Shaping a minibinder against riboflavin kinase

The surface that our binder covers on riboflavin kinase, here from the TACK group of archaea, is made of several helices, neighboring strands and a few loops. The binder has 71 residues and meets this surface with two helices and the loop between them. All structures and binding outcomes below are computed, and none is measured.

Target sequence: MRKIAERGYISRKVTPKGEEVKITEKGLSIILKYYEELGRVLKTVSPETIVIRGIVTTGLGEGRYYLMLNGYIKQFREKLGFKPYPGTLNLKLKNLEDVVKKARLLKTPGIIIEGFSNGIRTYGRVKAFKARINDLTDDVAVVLPERTSHGFDILEIIAPFNIRERLGLKDGDEVTVTVYLQ

Starting binder sequence: RRILRRLERLLARIEETIEEMEEAMAEVAENGGSPESFVAGGGLPSFLTVYQLALRLRDQVRREIRRARRQ

Computed backbone of the complex, before any changes:
């Protein structure tokens, strides 16, 4: 722990309930740099899309609230081309391969939905990627909010319609998301 | 030849990082901690998730080294 803490890869915090140890952004970045270097060594062409598989799950319901905020809605319309249905489709990522793909999205520029203030509180930045779910040709997007209550193994999807209803999805169903990186 | 050496150097760095992560886990266990001491936060995966990613990467690089040596 001394060497890895000195490198800044973890942080430690003592709480009333005990010690908490977290990976830092720097710690995640070193692992992602190794993945990038492997691709460079093998001369792998960067894909224009990635495919992520996930299992439909029920979230905390917070997506409904933030999707109704005017500061976000205007930007979603301008930058993604649609006003989201007020709710997210939440996908549990069961495979480590899919978790790696989500981690890659953190390092990809994406479409930036800027944070804002309403004079009472601030709202964080959201990174977005245009996407396709299953065989639908309709516009959807993956969103990566800076402020999320979900674990890293949850991928959030928005669309101008209720995705569950359109696709007849229930918790436990598997879906495939094709994410456009450019 | 050049590809093999680059893969071998990459593997060495990955293995060093994995060893350091394993030492951190051992220190937590020696201090009476458990896997629950390793929490996620700030939109980042947990330490244990990142450790698993590192192991998967190590295995992938090892496979590529074996493939390169056969050529």
């Amino acid at each position: 722990m001394r060497k890895i803490a000195e490198r800044g890869y973890i942080s430690r915090k003592v709480t009333p309930k005990g010690e908490e140890v977290k990976i830092t952004e720097k710690g995640l970045s070193i692992i992602l740099k190794y993945y990038e270097e492997l691709g460079r060594v093998l001369k792998t062409v960067s894909p224009e899309t990635i495919v992520i598989r996930g299992i439909v799950t029920t979230g905390l319901g917070e997506g409904r609230y933030y999707l109704m905020l005017n500061g976000y809605i205007k930007q979603f319309r301008e930058k993604l081309g649609f006003k989201p249905y007020p709710g997210t489709l939440n996908l549990k990522l069961k495979n480590l391969e899919d978790v790696v793909k989500k981690a890659r999205l953190l390092k990809t520029p994406g479409i930036i939905i800027e944070g804002f203030s309403n004079g009472i509180r601030t709202y964080g930045r959201v990174k977005a990627f245009k996407a396709r779910i299953n065989d639908l040709t309709d516009d959807v997007a993956v969103v990566l909010p800076e402020r999320t209550s979900h674990g890293f193994d949850i991928l959030e999807i928005i669309a101008p319609f209720n995705i569950r209803e359109r696709l007849g999805l229930k918790d436990g169903d598997e879906v495939t998301v094709t994410v456009y990186l450019q | 030849r050049r590809i093999l050496r680059r893969l071998e150097r990459l593997l060495a760095r990955i293995e060093e990082t994995i060893e350091e992560m394993e030492e951190a886990m051992a220190e937590v266990a020696e201090n009476g901690g458990s896997p629950e001491s390793f929490v996620a936060g700030g939109g980042l995966p947990s330490f244990l998730t990142v450790y698993q990613l590192a192991l998967r990467l190590r295995d992938q690089v090892r496979r590529e080294i074996r493939r390169a040596r056969r050529q």

Each variant is built on the current lead and compared with it. Substitutions always refer to the binder, and the starting design is our initial lead.

The first variant combines A24->S, L44->A and Q60->N. In the first helix, A24 touches target M1; in the loop, L44 lies against target I23, T24 and E25; in the second helix, Q60 rests on target L38. Predicted affinity falls. S24 now meets target I4 and I10, but A44 only grazes target I23 and N60 has no steady partner. Shortening these two side chains probably costs useful packing, though we cannot apportion the loss.

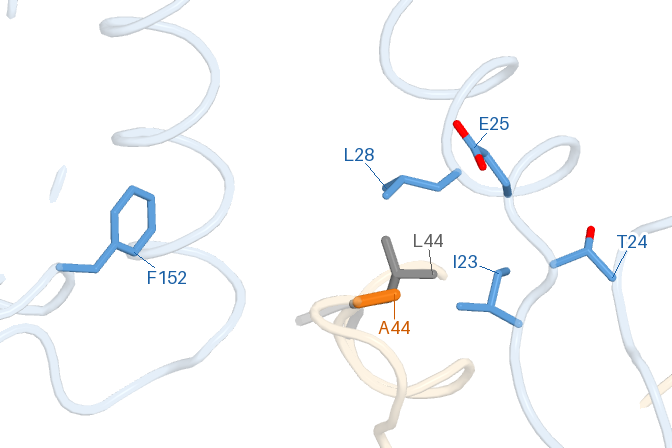
L44->A beside target I23, T24, E25, L28 and F152, with the old side chain in gray, the new one in orange and target residues in blue. Here and below, any dashes link polar atoms that lie close in one sampled model; the text follows the consensus of the predictions, so the two can differ.

Next come I3->L and E20->L in the first helix. I3 brushes target V41, and binder E20 forms a salt bridge with target R7. Predicted affinity is essentially unchanged. L3 settles against target V41, and L20 against target K3, I4 and R7, so added nonpolar contact may offset the missing charge pair. We keep the starting design.

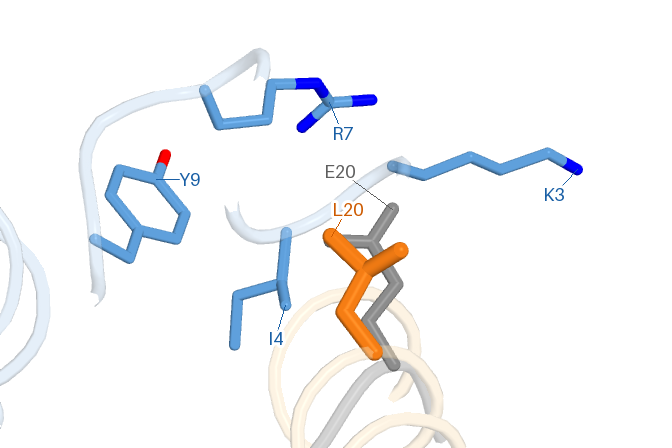
E20->L with target K3, I4, R7 and Y9.

Now take A24->V alone, at the alanine that touches target M1. This substitution is predicted to stabilize the complex, and the variant becomes the current lead. V24 packs against target I4 and I10. Nearby, binder E27 gains a salt bridge to target R12, while binder E16 loses its bridge to target R7. Serine reached the same isoleucines earlier, but valine's branched hydrocarbon is plausibly a better match for them.

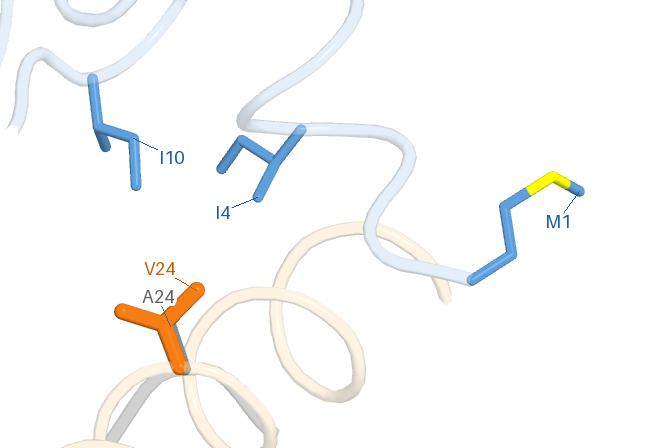
A24->V with target M1, I4 and I10.

The following variant pairs T17->H with L53->M. T17, in the first helix, touches and hydrogen-bonds to target Y34. L53, in the second, contacts target L96 and V100 and has a backbone hydrogen bond to target Y35. The model finds binding about as likely as before. H17 trades target Y34 for I4, Y9 and I31, while M53 keeps the leucine's partners and adds target L28 and I31. The wider contact brings no evident benefit, and the lead stays.

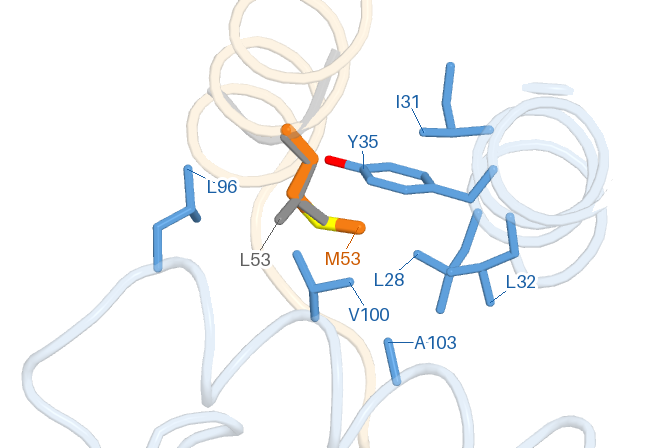
L53->M among target L28, I31, L32, Y35, L96, V100 and A103.

Consider L53->M by itself, replacing the leucine that lies on target L96 and V100. It is computed to be neutral. Methionine retains those contacts and the backbone bond, and also reaches target I31. The two similarly sized nonpolar side chains seem interchangeable here.

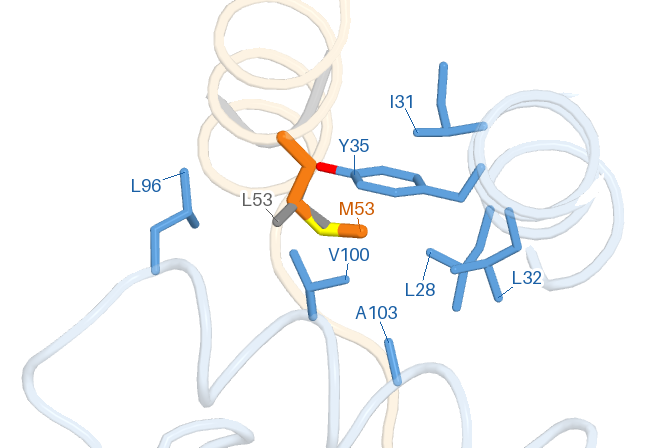
L53->M on its own, with target I31, Y35, L96, V100 and their neighbors.

The other half of that pair, T17->H, replaces the threonine bonded to target Y34. Predicted affinity holds level. The histidine lies against target Y9 and I31, perhaps making up for the lost hydrogen bond. Neither single substitution is adopted.

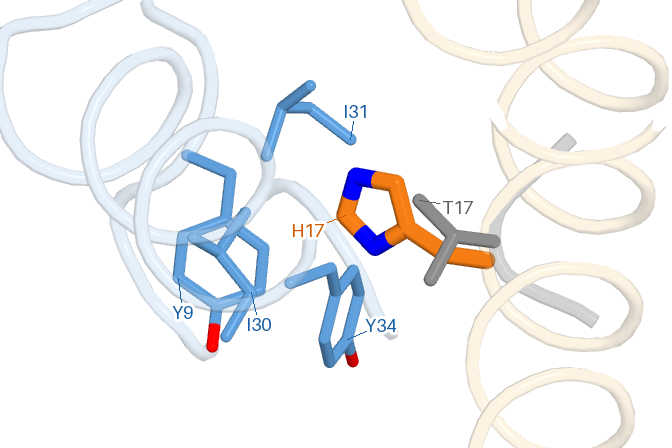
T17->H with target Y9, I30, I31 and Y34.

We turn to L53->M, L57->F and E64->Y, all in the second helix. L53 sits by target Y35, L96 and V100, L57 on target Y34 and Y35, and E64 on target L42. The combination is predicted to destabilize the complex severely. Both new rings reach target L38, but M53 barely meets the target, binder V50 loses target I31, and binder Q60 loses target L38. Since methionine alone is tolerated, one or both rings may be propping the helix away from the surface.

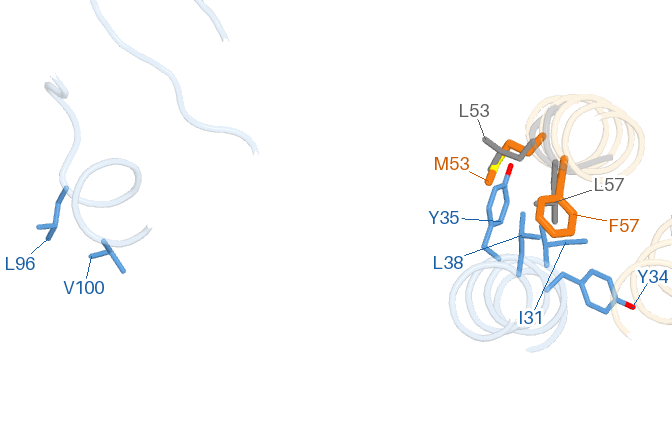
L57->F and L53->M with target I31, Y34, Y35, L38, L96 and V100.

Another variant carries E16->L, R56->F and L57->H. E16 has no steady contact in the current lead, R56 skims target Y35, L96 and E97, and L57 packs against target Y34 and Y35. Together they are expected to reduce affinity. L16 finds target M1, F56 meets target E97 and V100, and H57 shifts to target I31, Y35 and V100. Binder L53 loses its backbone bond to target Y35. A polar ring may be a poor substitute for leucine at 57, but that change is not isolated.

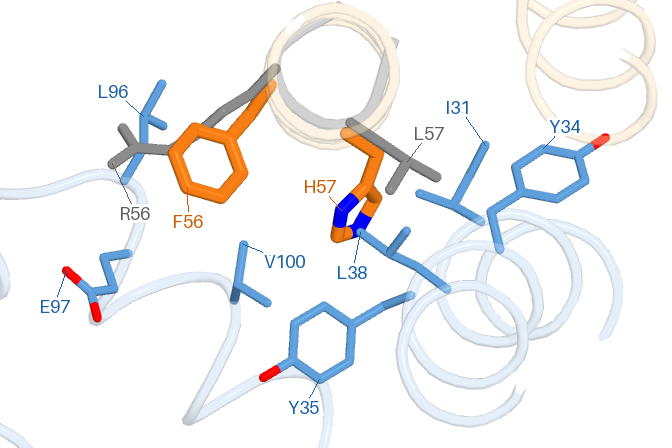
L57->H and R56->F with target I31, Y34, Y35, L38, L96, E97 and V100.

Now G41->D accompanies L53->M. G41 is a loop residue without a steady partner, and L53 has its usual contacts with target Y35, L96 and V100. There is no appreciable change in predicted affinity, so the lead stands. M53 lies on target I31 and V100, and D41 remains unengaged, which would explain its lack of effect.

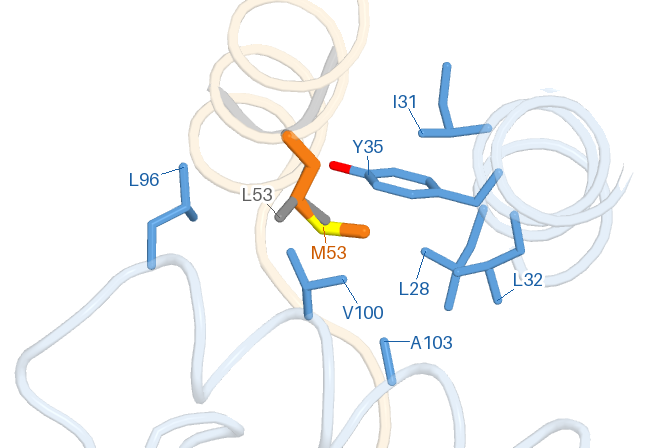
L53->M, in the variant with G41->D, near target I31, Y35, L96 and V100.

In the next pairing, I3->R joins L53->M. I3 is at the fringe near target V41, and L53 is against target L96 and V100. By the model, this variant is neither more nor less likely to bind. M53 again adds target I31, while R3 only brushes target V41 and L42. Position 3 appears too peripheral to matter much.

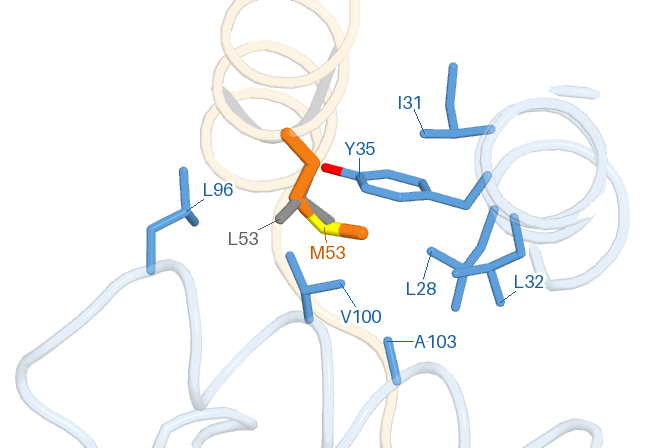
L53->M, in the variant with I3->R, near target I31, Y35, L96 and V100.

Now we combine G41->D, L53->M and R56->H. G41 has no steady contact, L53 meets target Y35, L96 and V100, and R56 makes only glancing contact with target Y35, L96 and E97. Predicted affinity rises, and all three substitutions enter the current lead. H56 hydrogen-bonds to target Y35 and rests on target L96, M53 touches target I31 and V100, and D41 now forms a salt bridge with target K22. Because the other two substitutions were neutral together, R56->H makes the difference in this background. A compact ring able to hydrogen-bond probably suits the site, although it may need its companions.

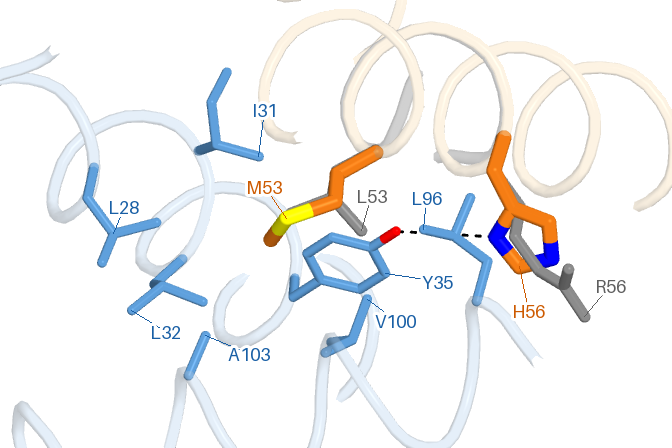
L53->M and R56->H with target I31, Y35, L96, V100 and their neighbors.

The next set is I14->S, V50->T and M53->Y. I14 contacts target Y34, V50 contacts target I23 and I31, and M53 lies on target I31 and V100. The result is computed to be strongly unfavorable. S14 still touches target Y34, but T50 loses target I31, and Y53 keeps only the backbone bond to target Y35. Binder H56 also leaves target L96. Hydroxyl groups and altered side-chain sizes likely fit this nonpolar surface badly, though no single culprit emerges.

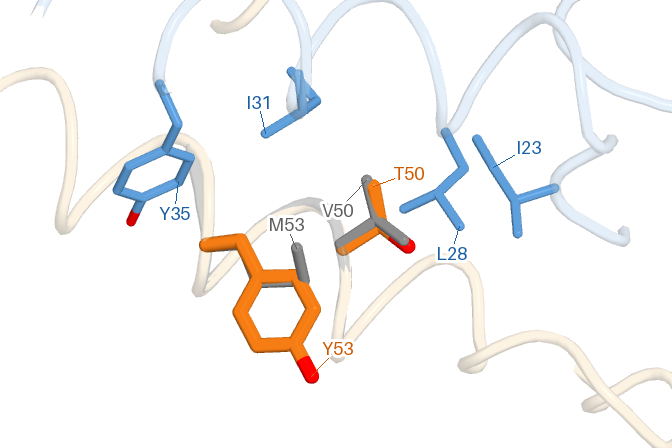
M53->Y and V50->T with target I23, L28, I31 and Y35, the old binder laid onto the new pose.

Consider S37->D with the reversion M53->L. In the loop, S37 makes a backbone-to-backbone hydrogen bond with target V21, while M53 touches target I31 and V100. The variant is less likely to bind, by the model. D37 preserves the backbone bond, and L53 returns to target L96 and V100. The contacts do not explain the decline. The earlier equivalence of leucine and methionine casts suspicion on the aspartate, but the background has since changed.

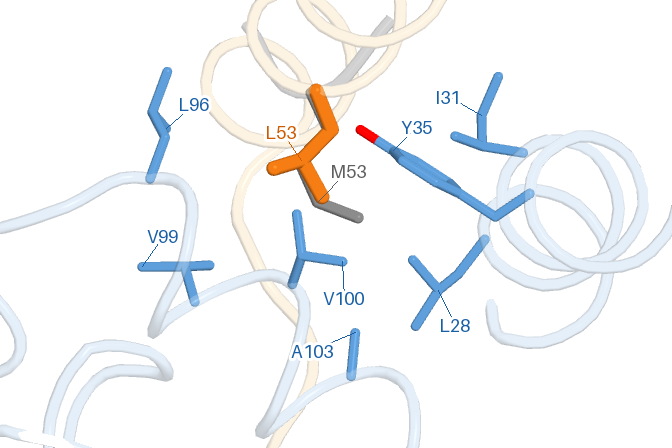
M53->L with target L28, I31, Y35, L96, V99, V100 and A103.

Next are L10->F and E64->M. L10, in the first helix, nestles among target Y34, E37 and L38, and E64 touches target L42. Predicted affinity falls sharply. F10 keeps the same partners and M64 adds target L38, while binder Q60 loses that residue. Crowding around target L38 is possible, as in the variant with E64->Y, but the contacts hardly account for so large a drop.

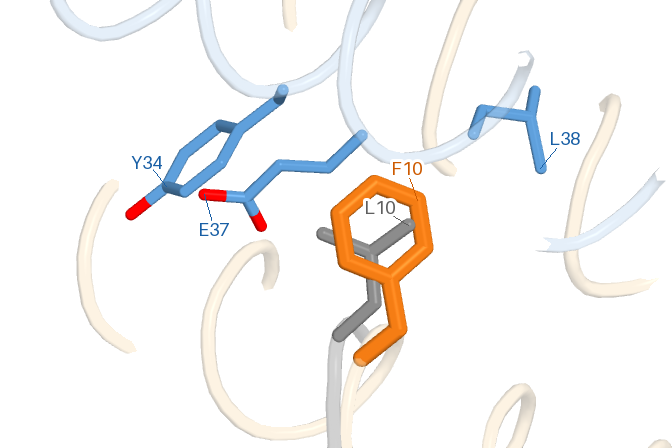
L10->F with target Y34, E37 and L38.

We then examine E20->S and F47->K. Binder E20 touches target I4 and pairs with target R7, and F47, in the second helix, packs against target I10. These changes are predicted to destabilize the complex. S20 has no steady contact, and K47 forms a salt bridge with target E20. The binder shifts, and its S37 and F38 lose their hold on target V21. The new charge pair apparently cannot repay the lost packing and backbone bond.

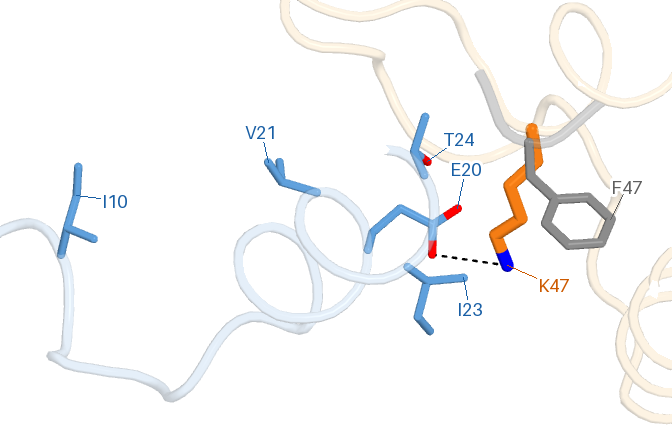
F47->K with target I10, E20, V21, I23 and T24.

Now T17->H is paired with L44->F. T17 is bonded to target Y34, and L44 touches target T24 and E25 in the current lead. The pair is expected to enhance affinity, and both are carried forward. H17 contacts target I4, Y9 and I31, and F44 spreads across target I23, T24, E25, L28 and L106. Histidine was neutral in an earlier lead, so phenylalanine is the likelier contributor, though it is never tried alone. A broad nonpolar side chain filling this site would also fit the decline seen in the variant with L44->A.

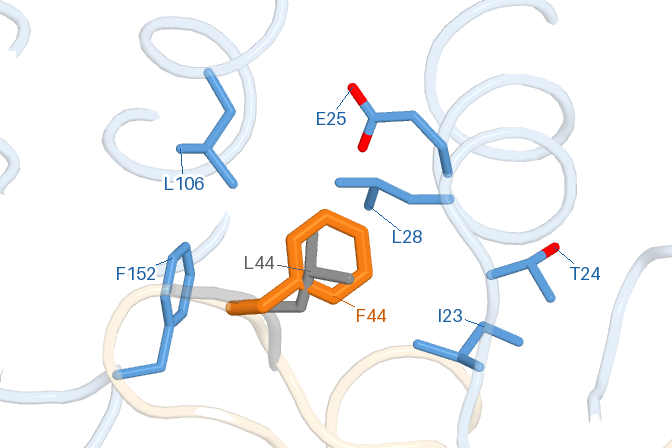
L44->F with target I23, T24, E25, L28, L106 and F152.

Another combination is R6->W, G42->H and T49->F. R6, in the first helix, rests on target V41; G42, in the loop, grazes target E146, T148 and H150; T49, in the second helix, just reaches target V99. By the model, binding becomes much less likely. W6 adds target E37, H42 meets target T148 and S149, and F49 gains nothing. Meanwhile binder L10 loses target E37 and binder M53 loses target A103. The added bulk may disturb existing packing, or the loop may need glycine's flexibility.

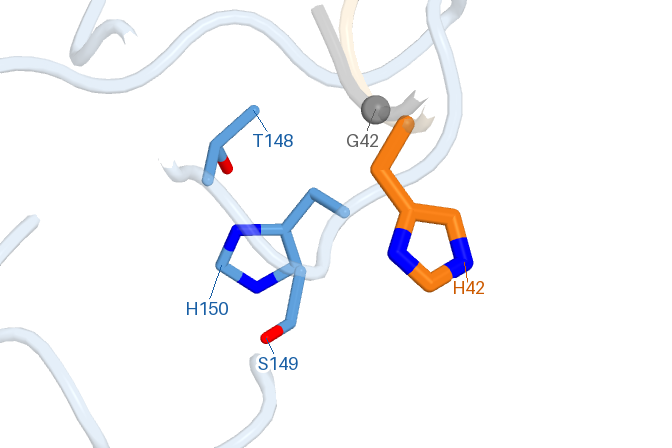
G42->H with target T148, S149 and H150.

The best design overall therefore carries T17->H, A24->V, G41->D, L44->F, L53->M and R56->H. Its predicted affinity is far above that of the starting design, and its interface is modelled with confidence.

Final binder sequence: RRILRRLERLLARIEEHIEEMEEVMAEVAENGGSPESFVADGGFPSFLTVYQMALHLRDQVRREIRRARRQ

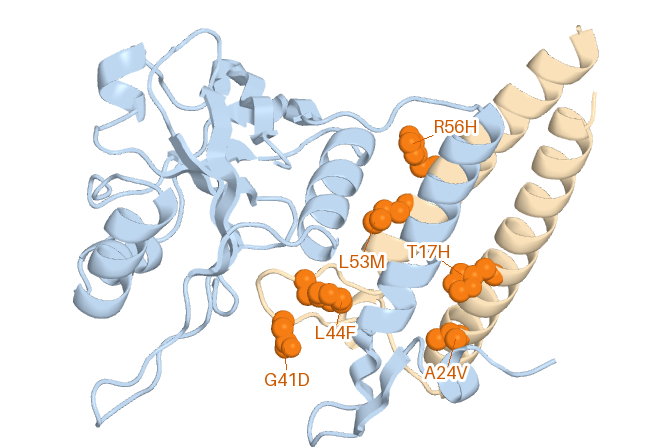
The whole final complex, with the target in pale blue, the binder in pale orange and side chains that differ from the start as orange spheres.

What does this target want from a binder? The predictions favor aliphatic side chains at binder positions 10, 14, 50 and 57, along target I31, Y34, Y35 and L38, with methionine or leucine at 53. They favor valine at 24 and phenylalanine at 47 against target I10, and probably phenylalanine at 44 toward target L28 and L106. Histidine suits position 56, where it can hydrogen-bond to target Y35. In the loop, the best design keeps the backbone bonds from S37 and V39 to target V21 and places D41 beside target K22. Positions 3 and 17 allow some choice.

The predictions argue against trimming the side chain at 44, putting polar or charged groups at 14, 47 or 50, and adding rings at 10, 42, 49, 53, 57 or 64. These cautions come from combined substitutions, so each is tentative. Extra contacts alone do not raise predicted affinity; the favored side chains add packing or a hydrogen bond while leaving most of the existing interface in place.